The binder in this study covered a largely helical surface of the cell division protein ZapD from Burkholderia pseudomallei. That surface combined a hydrophobic patch with an adjoining loop and a rim of polar and charged side chains.

Target sequence: MILYEYPFNERIRTLLRLEDLFERFTFFVAQEDAREHHVALTTLFEISEVAGRADLKSDLMKELERQRQTLAPFRGNPGIEQNALEAVLGEIEQTLANLAQMQGKTGQHLIDNEWLASIRSRAVIPGGTCKFDLPSYYAWQQWPAEQRRHDIAKWAMPLLPLRDAAMIVLRLARESGQASKVMAMQGSYQQMLSGRTYQLMQVRVPPELRVIPEASANKYMLWVRFTAQDGDVRPRAVDIDVPFQLTLCNL

The starting design was a 65-residue minibinder: VEERFGGRSSEERRREALLEAAREMLRSAEEALDRADPGDRRRLRRLLRWARMLIRLLERIMRRR

Modelled complex:
């Protein structure tokens, strides 16, 4: 099954974008080649920009505090296993503490580093980071891969509290829904939301069908429409019946 | 190079114990949910979601996925 995820609001959209960017960052920082570490670094600049545009820290803190206040009354409850409960509450409390310790504007440490700022400003220019443009960056690219990884990890460290909080919130949303087996009759599916507010839609499609879901929603209904992938040509709507799984997620 | 002596084995035993505790928390919360008043159900559902999330995390770490 191929999983597609569609956010219902801008907050979840930002969290999904950060998840994608942090996964890309983690993959490329783990590699050996300086070119791959260049991608890791430019991805870090994207993370900083996305995280800096949203009131993300405050939103994540409010959500995690709400979770903590809901669960804390279970402390001392003889019907609830206390070691697992304390592990959960400890994770929430540590994540909140790490967020609270973040100082200043998100990503400011990257802006204040004049060496990184010069790389960032040149990276948006086609061919802008050649060795004649940035000889000190070129020298750094010749360092052992482990030393480059150490530097990149150091520069990422101030953003990790947001990553950790974002991942917890997304995982929690994904745990909220139950998958339903449904059929898109002649490639289209509609469902009323019945006054419920959701955060995230998951669509799971059999890969052998070679179809792509396009999904949208408003406050009353959701739509899923399938298109056929045809090489490098724009996908076209299908009119066959498509079985898929639908999951609606909430916080 | 990572050492494979008592610290790692001790941490593995701790993770196994926590996984079993999380499964017990899930089971007890499910039983409580069947008997709960509507107000208590919301809090218990949230506890269930956290228990499931913790279980999945520990299972993934222990299987190295």
């Amino acid at each position: 099954m191929i999983l597609y995820e569609y956010p219902f609001n801008e907050r979840i959209r930002t969290l999904l974008r950060l998840e994608d960017l942090f996964e890309r960052f983690t993959f490329f920082v783990a590699q050996e080649d300086a070119r791959e570490h260049h991608v890791a670094l430019t991805t870090l600049f994207e993370i900083s920009e996305v995280a800096g545009r949203a009131d993300l820290k405050s939103d994540l803190m409010k959500e995690l505090e709400r979770q903590r206040q809901t669960l804390a009354p279970f402390r001392g409850n003889p019907g609830i296993e206390q070691n697992a409960l304390e592990a959960v509450l400890g994770e929430i409390e540590q994540t909140l503490a790490n967020l609270a310790q973040m100082q200043g504007k998100t990503g400011q440490h990257l802006i204040d580093n004049e060496w990184l700022a010069s790389i960032r400003s040149r990276a948006v220019i086609p061919g802008g980071t050649c060795k004649f443009d940035l000889p000190s960056y070129y020298a750094w690219q010749q360092w052992p891969a482990e030393q480059r990884r150490h530097d990149i990890a150091k520069w990422a460290m101030p953003l990790l509290p947001l990553r950790d909080a974002a991942m917890i919130v997304l995982r929690l949303a994904r745990e909220s829904g139950q998958a339903s087996k449904v059929m898109a009759m002649q490639g289209s599916y509609q469902q009323m939301l019945s006054g419920r507010t959701y955060q995230l839609m998951q669509v799971r499609v059999p890969p052998e069908l070679r179809v792509i879901p396009e999904a949208s929603a408003n406050k009353y209904m959701l739509w899923v429409r399938f298109t056929a992938q045809d090489g490098d040509v724009r996908p076209r709507a299908v009119d066959i019946d498509v079985p898929f799984q639908l999951t609606l997620c909430n916080l | 190079v990572e050492e494979r002596f008592g610290g790692r084995s001790s941490e593995e035993r701790r993770r196994e114990a926590l996984l079993e505790a999380a499964r017990e928390m899930l089971r007890s919360a499910e039983e409580a949910l069947d008997r709960a008043d509507p107000g208590d159900r919301r809090r218990l559902r949230r506890l269930l979601r956290w228990a499931r999330m913790l279980i999945r995390l520990l299972e993934r770490i222990m299987r190295r996925r």

Its first helix lay along target residues Gly79 to Ala87. Its second helix set Leu47 against the target's Leu71, Phe74 and Ile80, placed Trp50 among the target's Leu71, Val88, Ile92, Ile168 and Leu172, and continued toward target Glu175. Each mutant was built from the baseline, the best design at that point. All structures and effects were computed, and none was confirmed by experiment.

## Mutant 1: M53F

Met53, in the binder's second helix, touched the target's Arg171, Leu172 and Glu175. The binder with M53F was predicted to roughly match the baseline, and the mutation was not kept. The ring reached target Ile168 and retained Arg171 but left the other two, while binder Leu54 picked up target Ala84 and Val88. Gains and losses may have cancelled.

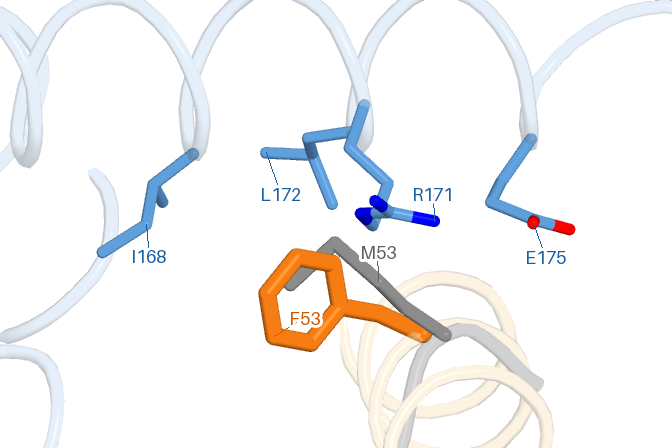
M53F beside target Ile168, Arg171, Leu172 and Glu175, with the old side chain gray, the new one orange and target residues blue. Here and below, any dashes link polar atoms that lie close in one sampled model; the discussion ignores those that don't recur across predictions.

## Mutant 2: R52K

R52K changed a second-helix arginine that only grazed target Glu175. Relative to the baseline, predicted affinity was lowered. Lysine grazed the same residue, so the local contacts did not explain the drop. Contacts shifted on the first helix, however, where binder Ser28 lost its hydrogen bond to target Gly79.

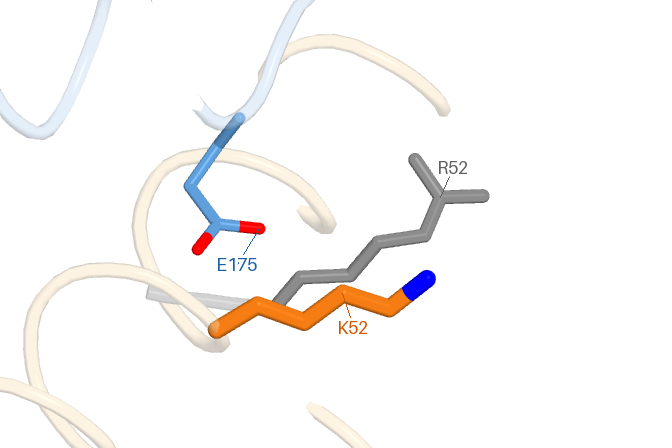
R52K beside target Glu175.

## Mutant 3: M25Q

Met25, in the first helix, rested against the target's Ile80, Ala84 and Leu85. Versus the baseline, M25Q was predicted to bind far worse. No reliable placement of the binder emerged, but a polar amide was probably a poor substitute for methionine among these nonpolar neighbours.

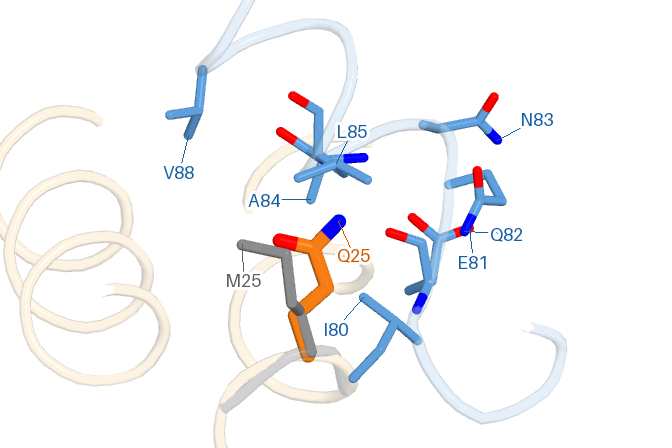
M25Q laid onto the baseline pose, near target Ile80, Ala84 and Leu85.

## Mutant 4: L44R

Leu44, in the second helix, leaned on target Phe74. When L44R was applied, modelled binding fell sharply. The complex was too uncertain to assign contacts. A long, charged side chain may have been hard to accommodate at this hydrophobic contact.

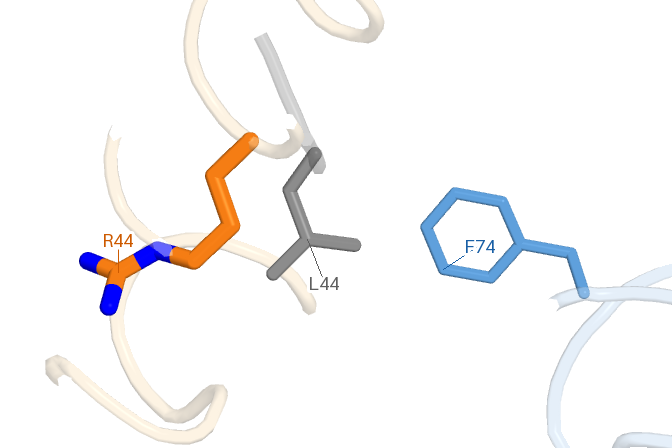
L44R laid onto the baseline pose, beside target Phe74.

## Mutant 5: R43V

The neighbouring binder residue, Arg43, lay against target Thr70 and Phe74. The binder with R43V was predicted to underperform the baseline by a wide margin, and its position became uncertain. Valine may have been too short to span that surface, and its branching also suits helices poorly.

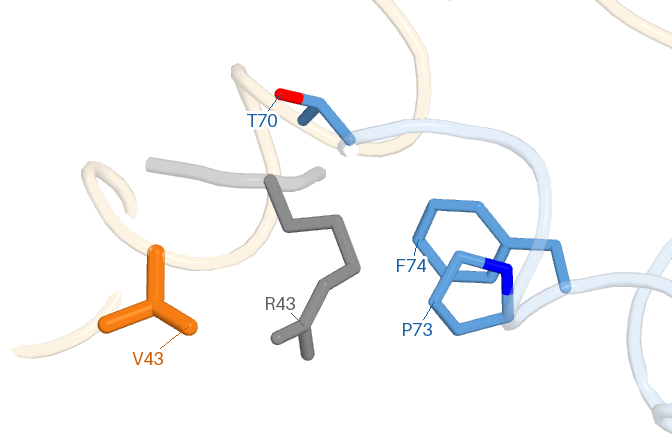
R43V laid onto the baseline pose, near target Thr70, Pro73 and Phe74.

## Mutant 6: R43W

R43W put a large aromatic ring where the same arginine met target Thr70 and Phe74. Computed affinity was greatly lowered relative to the baseline, with no trustworthy arrangement of the two chains. Bulk alone apparently could not replace arginine's flexible chain and charged tip.

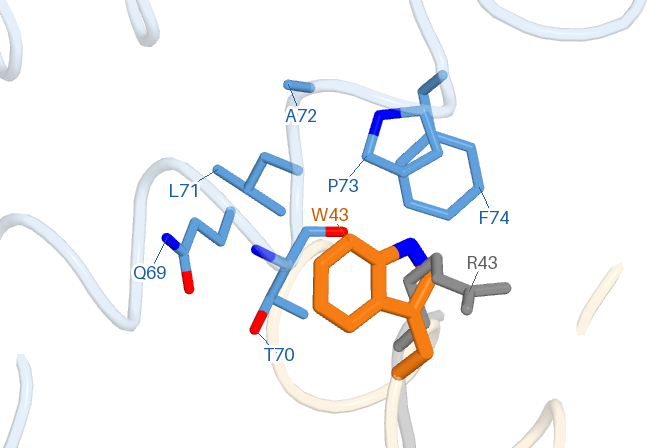
R43W laid onto the baseline pose, along target Gln69 to Phe74.

## Mutant 7: L44D

L44D replaced the binder leucine touching target Phe74 with a short acid. Versus the baseline, it was predicted to bind far worse, and the binder could not be placed with confidence. Both signs of charge had now fared badly here, suggesting a cost for shielding a charged group from water.

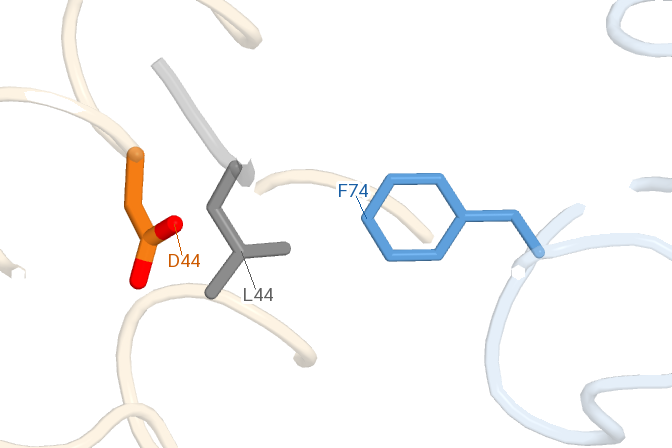
L44D laid onto the baseline pose, beside target Phe74.

## Mutant 8: M25H

M25H put histidine where binder Met25 met target Ile80, Ala84 and Leu85. With this mutation, predicted binding dropped steeply, and the pose was unreliable. Like glutamine, histidine brought polar atoms to a site that seemed to need a hydrophobic side chain.

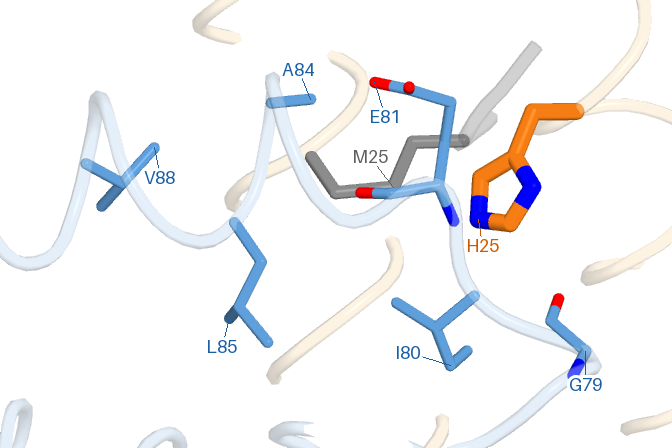
M25H near target Ile80, Ala84 and Leu85.

## Mutant 9: L44A

L44A trimmed the binder leucine on target Phe74 to a methyl side chain. This mutant was predicted to be about level with the baseline and was not adopted. Alanine only brushed the ring, while binder Ser28 gained a contact with target Ile80. The earlier losses at position 44 therefore probably came from adding charge more than from removing leucine.

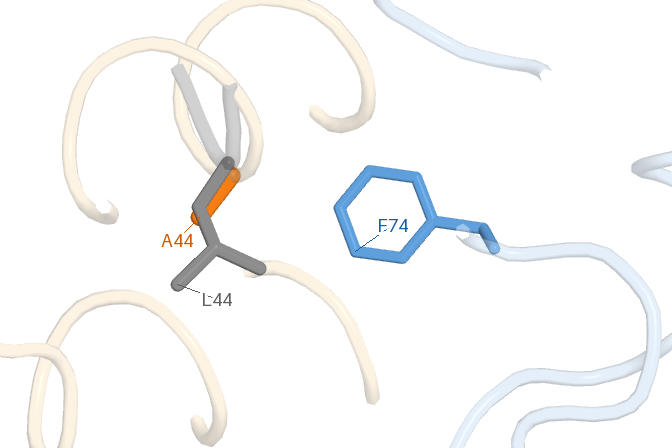
L44A beside target Phe74.

## Mutant 10: R56E

Arg56, late in the second helix, lay against target Glu175 and formed a salt bridge with it. R56E left predicted affinity far below the baseline. The structure was uncertain, but reversing the charge presumably turned an attraction into repulsion between two acids.

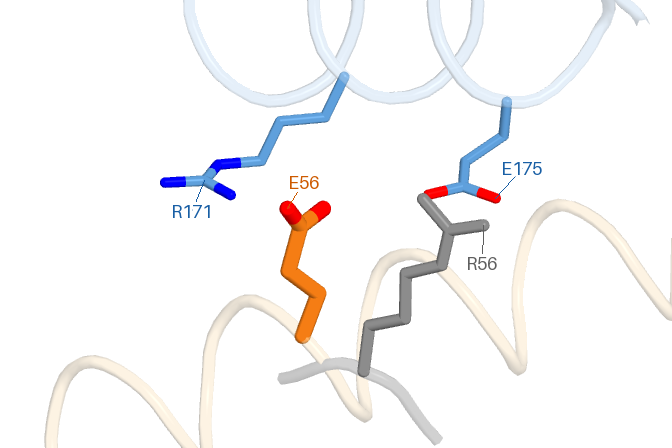
R56E near target Arg171 and Glu175.

## Mutant 11: R43Q

R43Q offered a flexible, neutral replacement for the binder arginine on target Thr70 and Phe74. Versus the baseline, it was modelled to bind far worse and gave no dependable pose. With valine, tryptophan and glutamine all disfavoured, the position seemed to need arginine's reach, its charge or both.

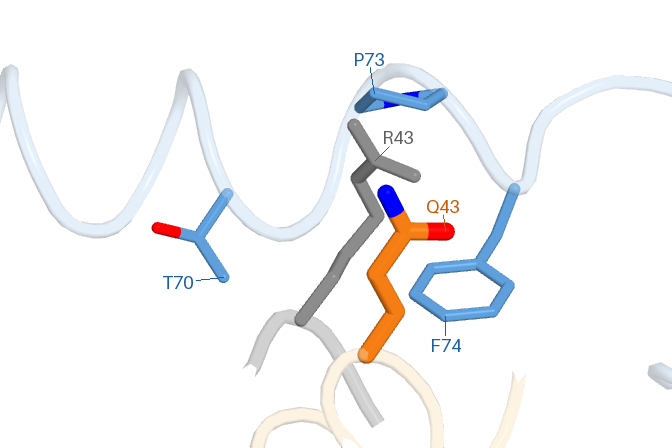
R43Q near target Thr70, Pro73 and Phe74.

## Mutant 12: R49A

Arg49, in the second helix, touched target Leu172, Glu175 and Ser176 and hydrogen-bonded to the backbones of Leu172 and Asn250. The binder with R49A was predicted to outbind the baseline by a large margin, and it became the new baseline. Alanine kept only the Glu175 contact, and binder Arg52 now settled against that glutamate too.

The contacts alone did not explain so large a gain. Arginine may have crowded the interface, or paid more to shed water than its hydrogen bonds returned, whereas alanine is small and favours helices.

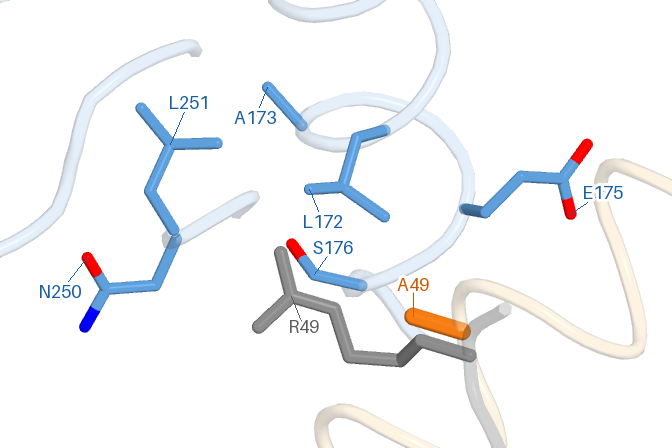
R49A near target Leu172, Glu175, Ser176 and Asn250.

## Mutant 13: S28Q

Ser28, in the first helix, made a hydrogen bond to the backbone of target Gly79. S28Q raised predicted affinity relative to the baseline and was carried forward with R49A. Glutamine lay along target Gly79, Ile80 and Glu81 and hydrogen-bonded to the Glu81 backbone. Its extra length probably let it cover more of the loop while still finding a polar partner.

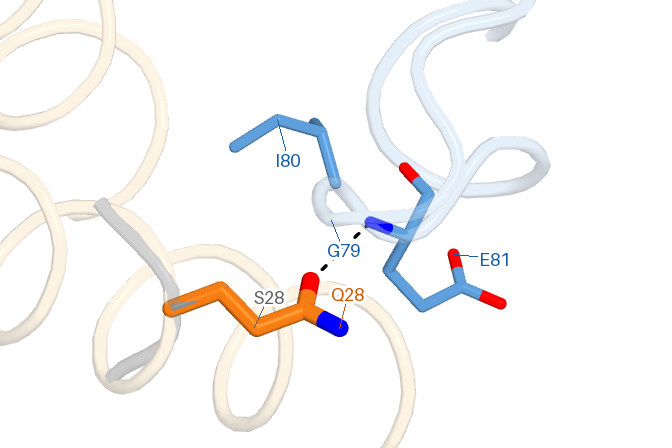
S28Q beside target Gly79, Ile80 and Glu81.

## Mutant 14: R46L

In this baseline, Arg46 of the second helix touched target Gln67, Thr70, Leu71, Leu172 and Leu251, with hydrogen bonds to Gln67 and the Leu251 backbone. When R46L was applied, predicted binding stayed about flat, so arginine remained. Leucine lost the hydrogen bonds and the Leu172 contact but kept the other neighbours. Nonpolar packing may have supplied most of this position's value.

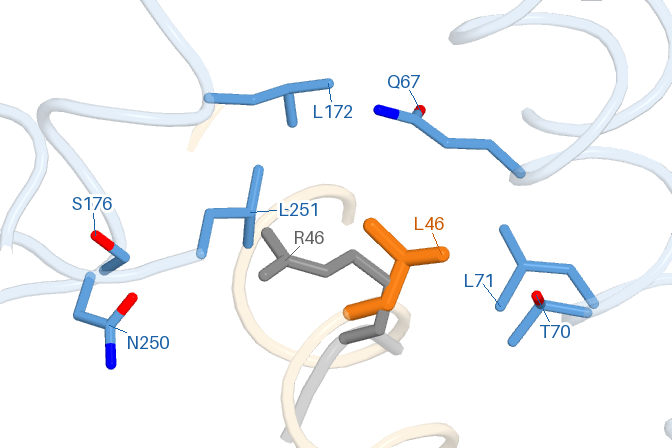
R46L near target Gln67, Thr70, Leu71, Leu172 and Leu251.

## Mutant 15: R4S

Arg4 sat in a loop near the binder's N-terminus and had no consistent contact with the target. The binder with R4S was predicted to roughly match the baseline and was not kept. Serine found no lasting partner either, as expected for a position away from the interface.

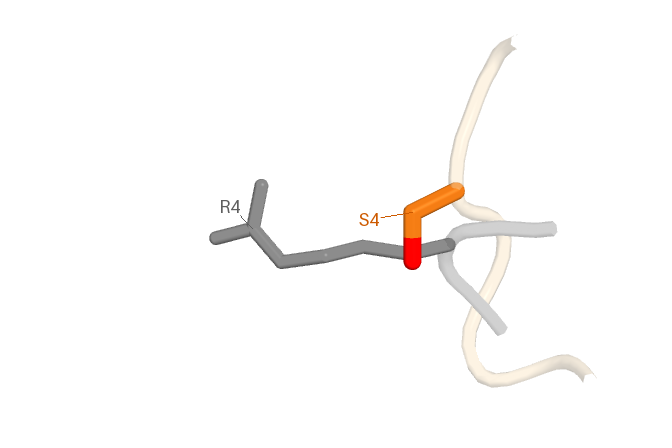
R4S, with no target residue close enough to be drawn.

## Mutant 16: R52K

Binder Arg52 now rested on target Glu175 and hydrogen-bonded to its backbone. Versus this baseline, R52K was predicted to bind about equally well, and it was not adopted. Lysine kept the contact without the hydrogen bond, which suggested that the bond added little. The same mutation had been unfavourable in the starting design, so its effect appeared to depend on the surrounding sequence.

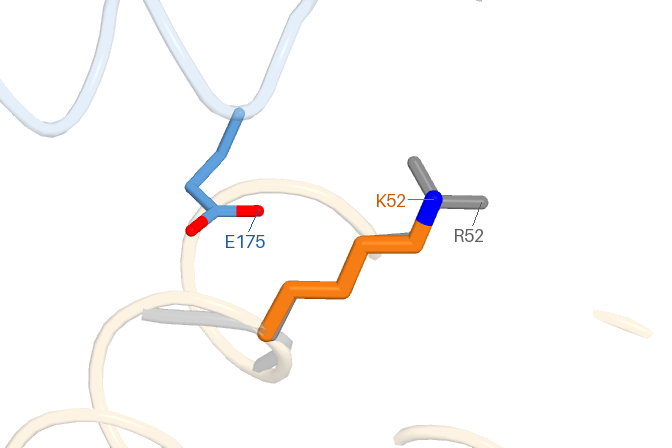
R52K beside target Glu175.

## The final design

The best design carried R49A and S28Q. It was predicted to bind far better than the starting design, with a confidently modelled interface.

Final sequence: VEERFGGRSSEERRREALLEAAREMLRQAEEALDRADPGDRRRLRRLLAWARMLIRLLERIMRRR

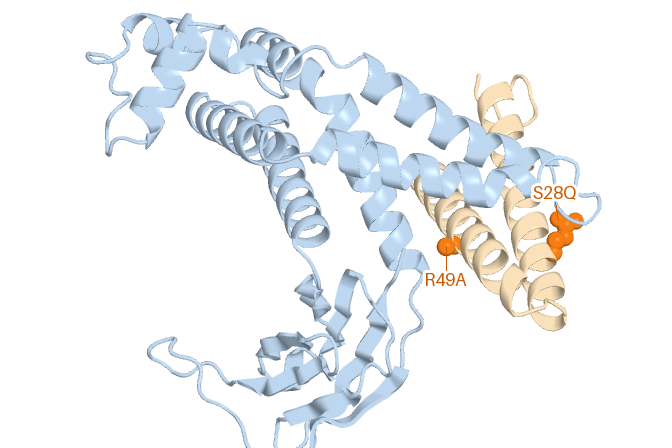
The final complex, with the target pale blue, the binder pale orange and the side chains changed by R49A and S28Q as orange spheres.

## What ZapD wanted from a binder

The predictions favoured a hydrophobic centre. Binder Met25 covered target Ile80, Ala84 and Leu85 and accepted neither polar replacement. Binder Leu47 and Trp50 covered much of the remaining patch, although no mutant tested them.

Around that centre, the predictions favoured arginine at binder position 43, against target Thr70 and Phe74, and at position 56, paired with target Glu175. They preferred a small alanine to arginine at position 49, and at position 28 a glutamine long enough to lie along the target loop and bond to its backbone.

Binder positions 4, 46 and 53 tolerated the substitutions tried, while position 52 accepted lysine only in the later baseline. The changes to avoid, by these predictions, were polar side chains at 25, replacement of arginine at 43, either charge at 44, and an acid at 56.